Side-chain requirements for a minibinder against a MarR family regulator

The site considered here, on a DNA-binding MarR family transcriptional regulator from Rhizobiaceae, poses a problem of mixed chemistry. Its largely helical surface intersperses charged and polar side chains with aromatic and small aliphatic ones, so a binder must cover nonpolar patches while compensating polar groups for the water it displaces. All structures and outcomes below are computed, and judgments of binding describe predicted interfaces untested by experiment.

Target sequence: MNDTVELAQGMFKLYHQVSRLLNECMMDEGVSLARSKFLFLLACEGPQRSTDIAATLGFAPRTVTEAIDGLERDKLVTREPDPRDRRAKIVSITETGRAVISAAMEPKEKTVKAIFDILEDGQKAQLCEILECLSARTLELQRERDEARLGAAESRATG

Starting minibinder, 75 residues: SIEDIFEEALDLVRKFAENADSENTRDLAEEFADELEDLYERYVENNGDSELQDELLDLAQDAVDFVAFIAGLDR

Here is the predicted structure of the unmutated complex.
Amino acid sequence: MNDTVELAQGMFKLYHQVSRLLNECMMDEGVSLARSKFLFLLACEGPQRSTDIAATLGFAPRTVTEAIDGLERDKLVTREPDPRDRRAKIVSITETGRAVISAAMEPKEKTVKAIFDILEDGQKAQLCEILECLSARTLELQRERDEARLGAAESRATG
Amino acid sequence: SIEDIFEEALDLVRKFAENADSENTRDLAEEFADELEDLYERYVENNGDSELQDELLDLAQDAVDFVAFIAGLDR
Repeated sequence: MNDTVELAQGMFKLYHQVSRLLNECMMDEGVSLARSKFLFLLACEGPQRSTDIAATLGFAPRTVTEAIDGLERDKLVTREPDPRDRRAKIVSITETGRAVISAAMEPKEKTVKAIFDILEDGQKAQLCEILECLSARTLELQRERDEARLGAAESRATG
Repeated sequence: SIEDIFEEALDLVRKFAENADSENTRDLAEEFADELEDLYERYVENNGDSELQDELLDLAQDAVDFVAFIAGLDR
């Protein structure tokens, strides 16, 4: 358990440190890392609802609402009524928003490359294998959890 | 509101730091607290700038996620 705690702390510490560095480098070119998360998602996956954005990025719904309000205020996204439910809104990236994330691509790529350049090619390959293994295990545990929840729901329905 | 999100995240990481069993956990929790305070101060000083708001929202979510992930493991 102590080894597990050190790994968990290390993962969050590294993510946080990388995020701070990326944000500083990207801000030099005019866009924060925080904003880029929303804009990249919309650029890559297209228009979607705030609830879809929240689910994909793992943010609380009110966090997404506040962020989208700010992005719309700055004209980086727009909101339009969902044709299937006019009370719901579809968020779309604007051309200005696309230009903003396009400008951020190079500084982001250079910074990420610089972080990993201290590793030899063999070390990078090993790290990739370890990360893939942990990712697959996490998905397996999620699947097992989903199956257990379905079983519990069926038991309540039949009991 | 952004203020509520900030206050909740800050209170959470401070309480977590006070109760942390390891120095590494405490130090990281305190780092989140310091960063939240600094970013919120800059947000206020810049009249609620939308980009700083988005940075603050992101940092607050990271702090909440950190506490949620580590809680109970650090014994």

The binder has three helices, and its second and third supply most of the initial interface. Each mutant is made from, and compared with, the best design so far, called the template. Residues belong to the binder unless assigned to the target.

1. Asp65Asn with Asp74Glu leaves predicted binding about unchanged. On helix 3, Asn65 settles against target Phe12 and the longer Glu74 hydrogen-bonds to target Gln9, partners that the aspartates only graze. These closer contacts bring no evident benefit, and the template stays.

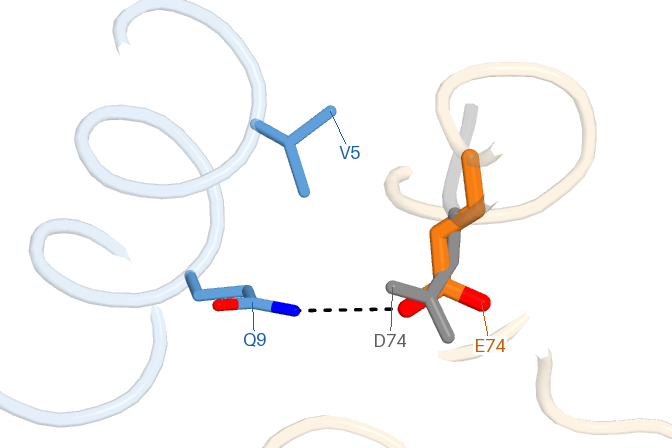
Asp74Glu near target Val5 and Gln9, with the old side chain gray, the new one orange and target residues blue. Each close-up shows one of several predicted models, with close polar atoms joined by dashes; the text follows the consensus of the predictions, so the two can differ.

2. Glu8Val with Leu57Tyr is predicted to impair binding severely. In the template, Glu8 on helix 1 forms a salt bridge with target Arg62, and Leu57 on helix 3 lies against target Thr63, Glu66 and Ala67. The mutant cannot be placed reliably. Lost charge pairing, crowding by the tyrosine, or both may be responsible.

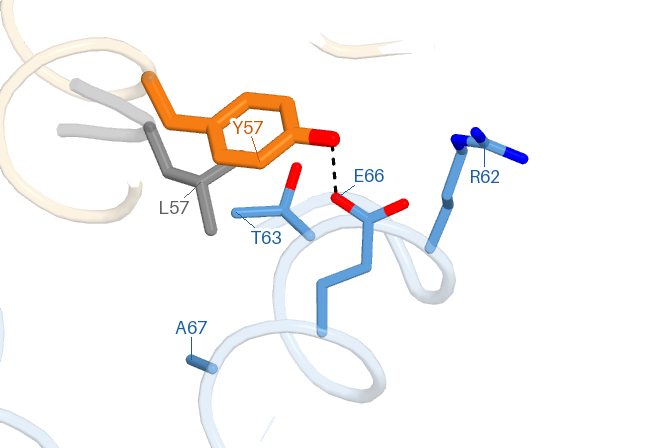
Leu57Tyr with target Arg62, Thr63, Glu66 and Ala67.

3. Phe32Tyr with Asp54Ser outperforms the template in silico, and both edits are carried forward. Tyr32 on helix 2 retains the contact with target His16. On helix 3, Ser54 replaces a salt bridge to target Arg35 with a hydrogen bond and gives up contact with target Ala67. A small neutral group may suffice because Glu51 now pairs with that arginine, although neither edit is tested alone.

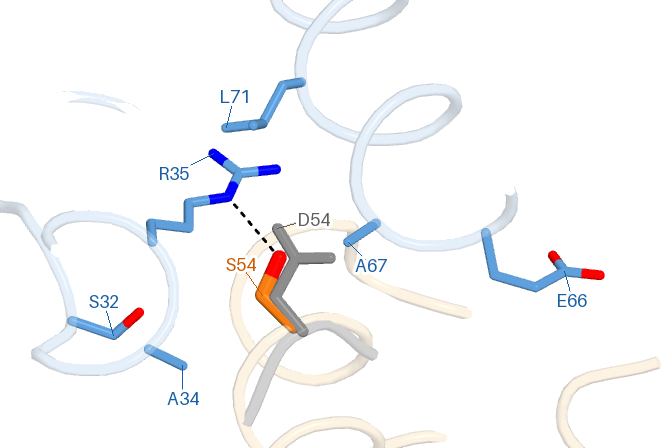
Asp54Ser among target Ser32, Ala34, Arg35 and Ala67.

4. Glu31Ile with Phe66Met is level with the template by the score and is not kept. Ile31 on helix 2 forfeits the salt bridge to target Arg20 and only brushes target His16, while Met66 on helix 3 still covers target Phe12. That bridge appears dispensable, perhaps because Glu35 also pairs with the arginine.

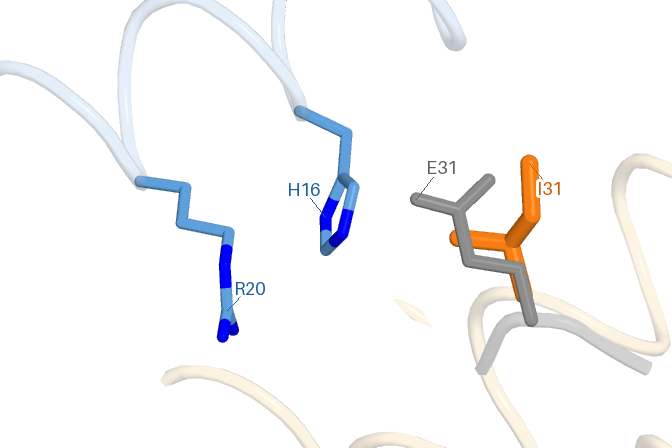
Glu31Ile beside target His16 and Arg20.

5. Tyr32Asn with Glu51Trp underperforms badly in silico, yielding no dependable model of the complex. The edits remove both the ring lying against target His16 and a helix 3 carboxylate that hydrogen-bonds to target Ser32 and pairs with target Arg35. Either loss could contribute.

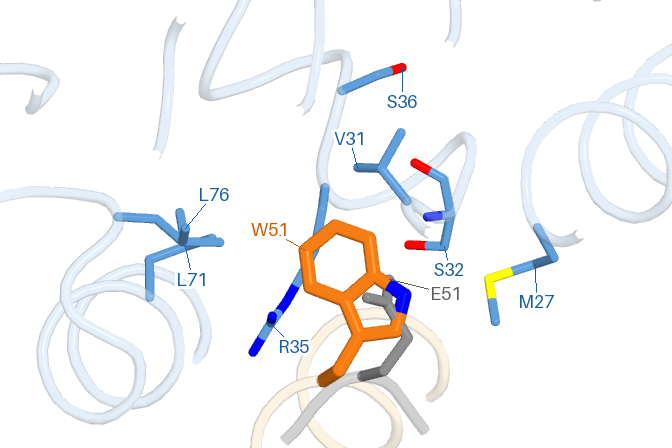
Glu51Trp laid onto the template's pose, near target Met27, Ser32 and Arg35.

6. Glu55Gln with Phe66Ala makes little difference to predicted binding, so the template stands. Gln55 on helix 3 stays against target Ser32 but lacks the hydrogen bond to target Asn23, and Glu51 and Ile70 shed some contacts. Even alanine at position 66 reaches target Phe12, suggesting that a ring is not essential there.

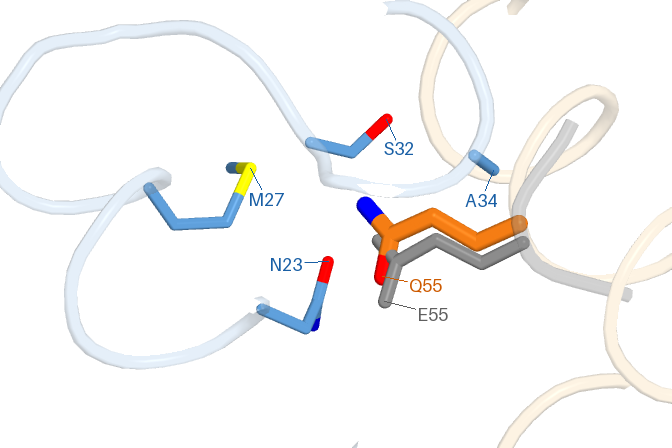
Glu55Gln with target Asn23, Met27, Ser32 and Ala34.

7. Glu51Asp with Asp62Gly is inferior by the score. Asp51 keeps the salt bridge to target Arg35 but no longer engages target Ser32, and the Ser50 backbone loses its hydrogen bond to that arginine. The shorter acid probably lacks reach. Gly62 gives up only a marginal contact with target Tyr15, but may also destabilize helix 3.

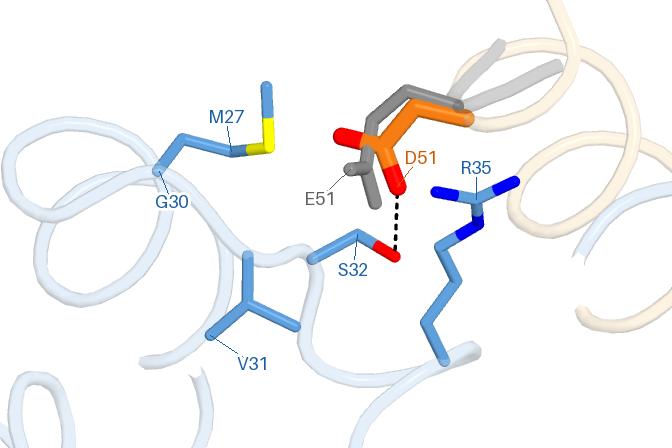
Glu51Asp near target Met27, Ser32 and Arg35.

8. Leu59His with Phe69Val performs much like the template in silico and is set aside. Both edits lie on helix 3, where position 59 skims target His16 with either side chain. Val69 loses target Ala8 but keeps target Phe12, so a smaller hydrophobe seems adequate. Ser22 also loses a hydrogen bond to target Gln9.

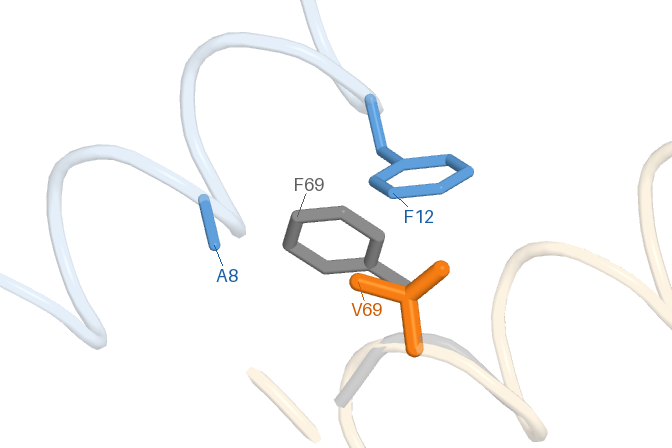
Phe69Val beside target Ala8 and Phe12.

9. Glu31Pro with Glu51Trp is predicted to impair binding. Trp51 spreads over target Met27, Gly30, Val31 and Ser32, but makes none of the glutamate's hydrogen bonds or its salt bridge. Pro31 abandons target Arg20 and may distort helix 2, since it lacks a backbone amide hydrogen. New hydrogen bonds from Asn24 and Glu55 apparently fail to compensate.

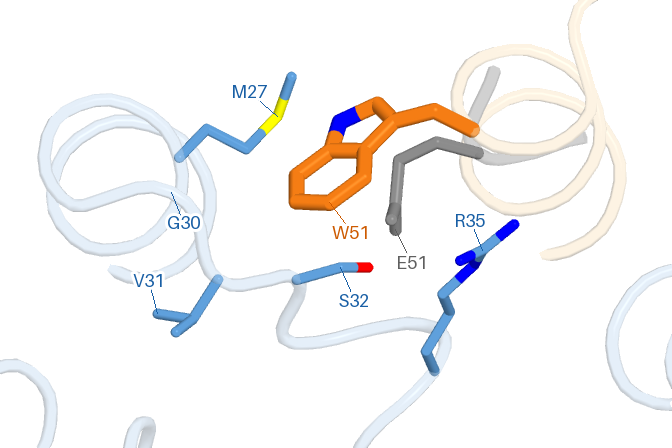
Glu51Trp with target Met27, Gly30, Val31, Ser32 and Arg35.

10. Ser50Tyr with Gln61Phe is far inferior by the score. In the template's helix 3, Ser50 sits close to target Gly70 and hydrogen-bonds to target Arg35 and Arg73, while Gln61 rests on target Phe59 and bonds to the backbone of target Ala60. The mutant's placement is uncertain, but large rings plausibly suit these close polar contacts poorly.

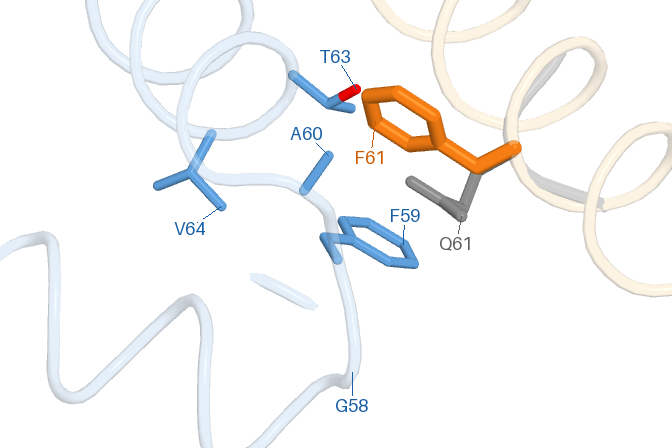
Gln61Phe laid onto the template's pose, near target Gly58, Phe59 and Ala60.

11. Glu8Leu with Asp74Ser underperforms in silico. Neither new residue holds a lasting contact, and the Gln61 hydrogen bond to target Ala60 disappears, as does Glu35 packing against target Arg20. Because Asp74 hardly meets the target, losing the Glu8 salt bridge to target Arg62 is the likelier cause, though unproven.

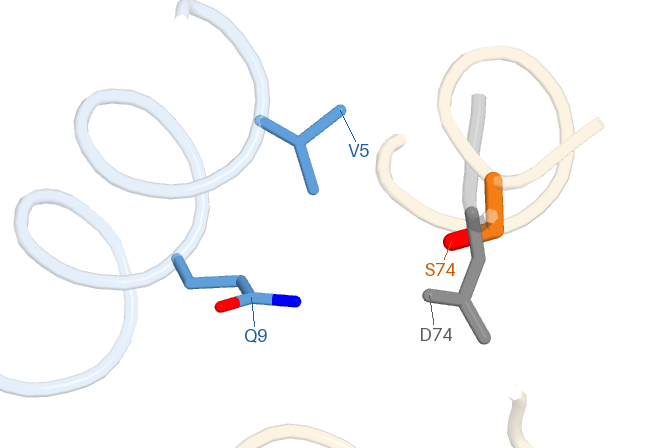
Asp74Ser beside target Val5 and Gln9.

12. Asn24Lys with Glu51Asp is predicted to impair binding. Lys24, at the start of helix 2, exchanges a faint contact with target Gln9 for a salt bridge to target Glu6. Asp51 again loses target Ser32, and the Ser50 backbone again releases target Arg35. The recurrence suggests that position 51 needs length as well as charge.

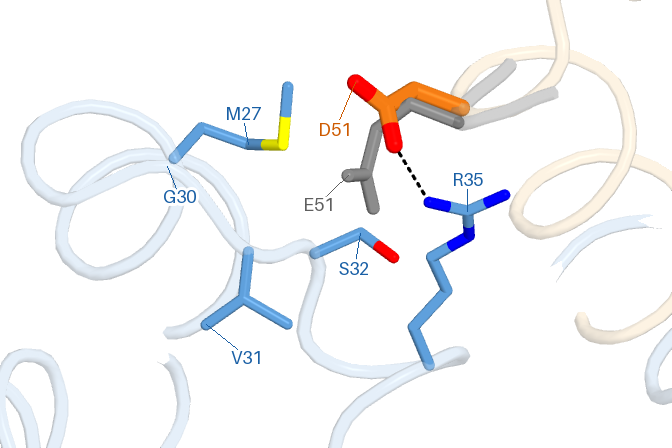
Glu51Asp among target Met27, Val31, Ser32 and Arg35.

13. Glu55Gln with Phe66Tyr is superior by the score and becomes the template. Gln55 here preserves the glutamate's contacts with target Asn23 and Ser32. Tyr66 stays on target Phe12 and adds packing and a hydrogen bond to target Gln9, while Ser22, Glu35 and Glu51 give up some contacts. Mutant 6 differs only in having alanine at position 66, which points to the tyrosine, probably because it serves a nonpolar and a polar neighbor together.

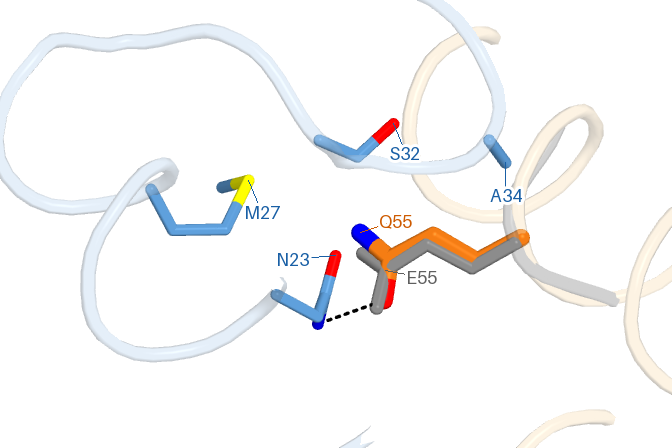
Glu55Gln near target Asn23, Met27, Ser32 and Ala34.

14. Asp4Phe with Gln53Ile underperforms by a wide margin in silico. Ile53 on helix 3 touches target Glu66 but cannot reproduce the glutamine's hydrogen bonds to that residue's backbone and to target Arg73. Gln61 also loses its bond to target Ala60, although Glu51 regains one to target Ser32. On helix 1, Phe4 loses a glancing contact with target Arg62. The polar losses along helix 3 offer the readiest explanation.

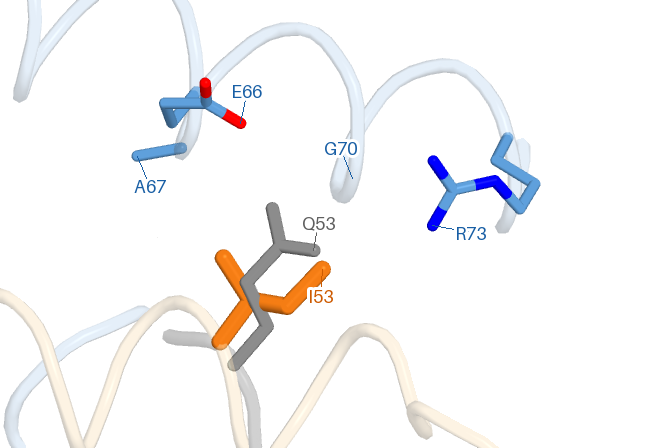
Gln53Ile with target Glu66, Ala67, Gly70 and Arg73.

15. Ser22Asn with Thr25Val is predicted to improve binding, and both edits enter the template. In the loop before helix 2, Asn22 hydrogen-bonds to target Glu6, whereas the serine has no stable partner. Val25 surrenders the threonine's bond to target Gln9, but the Asn24 backbone takes up that partner. Leu28 gains target His16 and Leu73 gains target Val5, so the benefit may reflect a local resettling.

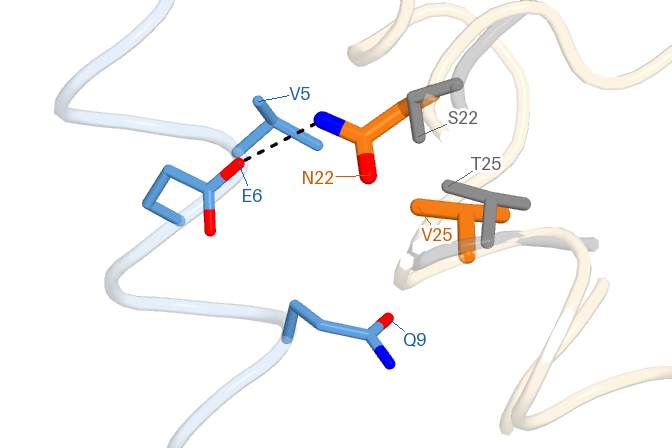
Thr25Val and Ser22Asn near target Val5, Glu6 and Gln9.

16. Ser54Asp with Ile70Leu is markedly inferior by the score, and no reliable bound arrangement emerges. In the template, Ser54 hydrogen-bonds to target Arg35 and Ile70, late in helix 3, contacts target Ala8. The starting design accommodates Asp54, and leucine is a conservative replacement, so the contacts do not explain so large a decline.

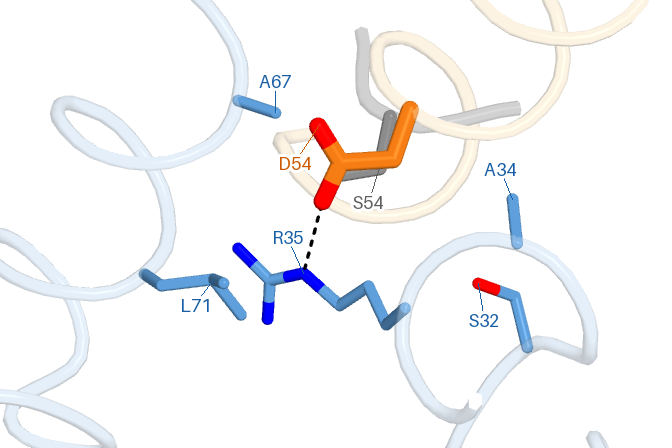
Ser54Asp among target Ser32, Ala34, Arg35 and Ala67.

17. Phe69Val with Ile70Met outperforms the template in silico and replaces it. Val69 again keeps target Phe12 while leaving target Ala8. Met70 extends the isoleucine's contact with target Ala8 to target Gln9 and Phe12, and Glu31 gains target His16. The flexible methionine may fill this patch better, consistent with the unchanged outcome of mutant 8, although the two edits could cooperate.

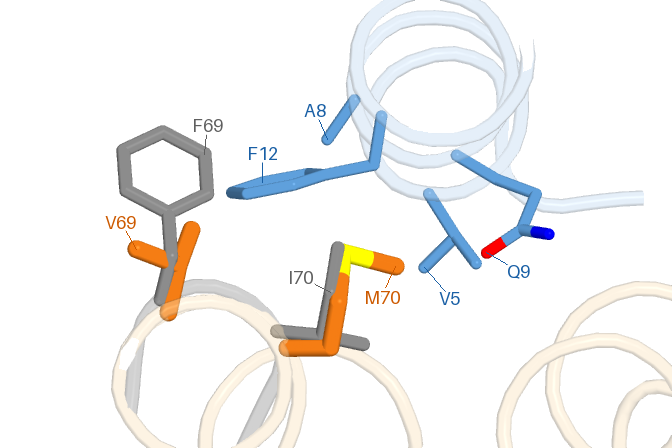
Ile70Met and Phe69Val with target Val5, Ala8, Gln9 and Phe12.

18. Phe16Leu with Asn24Lys is predicted to impair binding. Lys24 retains the backbone bond to target Gln9 and adds a salt bridge to target Glu6, but Gly48, Met70 and Leu73 lose target Arg73, Phe12 and Thr4, respectively. Position 16 on helix 1 has no persistent target contact and may act through the binder's fold. Lys24 is also suspect, since both mutants carrying it underperform.

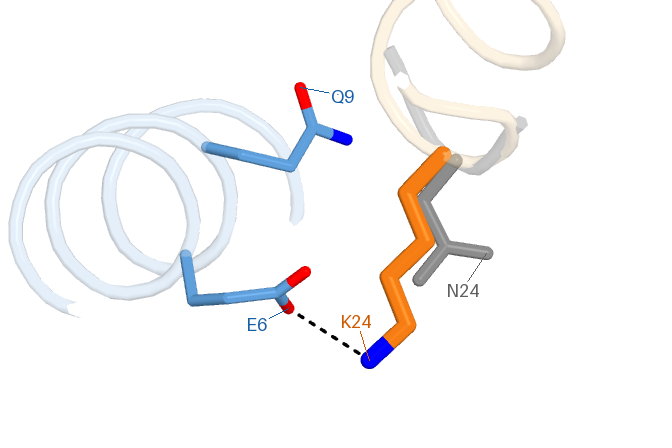
Asn24Lys beside target Glu6 and Gln9.

19. Asp4Tyr with Leu28His is inferior by the score. Tyr4 leans on target Arg62, and His28 on helix 2 keeps the leucine's contacts while adding hydrogen bonds to target Gln9 and His16. Elsewhere, Ile2 and Gly48 lose contacts and Ser50 switches a hydrogen bond from target Arg35 to target Arg73. The contacts give no clear explanation, though burying a polar imidazole may cost more than its bonds return.

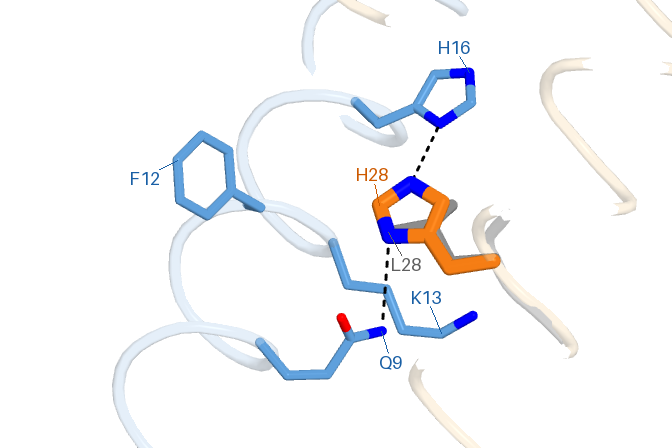
Leu28His with target Gln9, Phe12, Lys13 and His16.

The best design overall is mutant 17, which carries Ser22Asn, Thr25Val, Phe32Tyr, Asp54Ser, Glu55Gln, Phe66Tyr, Phe69Val and Ile70Met. It is far superior to the starting design by the score, and its interface is predicted with confidence.

Final sequence: SIEDIFEEALDLVRKFAENADNENVRDLAEEYADELEDLYERYVENNGDSELQSQLLDLAQDAVDYVAVMAGLDR

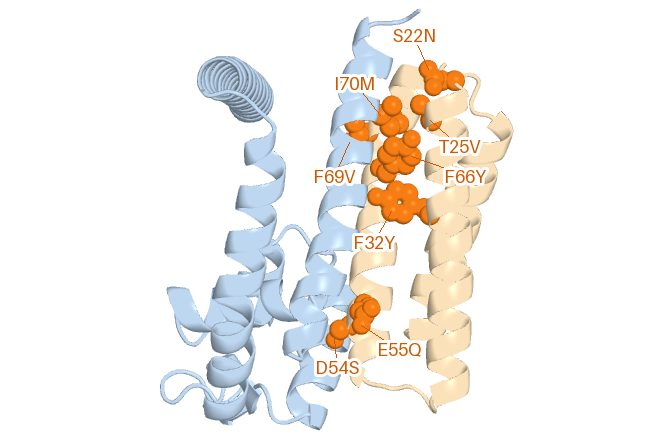
The whole final complex, with the target pale blue, the binder pale orange and side chains that differ from the start as orange spheres.

The predictions favor a binder whose third helix presents polar groups of suitable length. Glu51 has the strongest support, reaching both target Ser32 and target Arg35. Around it, the favored design has small serines at positions 50 and 54, glutamines at 53 and 61 that bond to the target backbone, and an aliphatic Leu57. Glu8 pairs with target Arg62, while Glu35 and Asp58, never varied, pair with target Arg20 and Lys37.

Near target Ala8, Gln9 and Phe12, the predictions favor nonpolar coverage with a polar edge: Tyr66 and Met70, a hydrophobe as small as valine at 69, and Asn22 reaching target Glu6. Leu28 and an aromatic residue at 32 cover target His16. With the caution that all edits come in pairs, the predictions disfavor shortening Glu51 or making it aromatic, removing the acid at 8, replacing the amide at 53 with a hydrophobe, and placing large rings at 50, 57 or 61. Added polar contacts, as from Lys24 or His28, do not guarantee better predicted binding.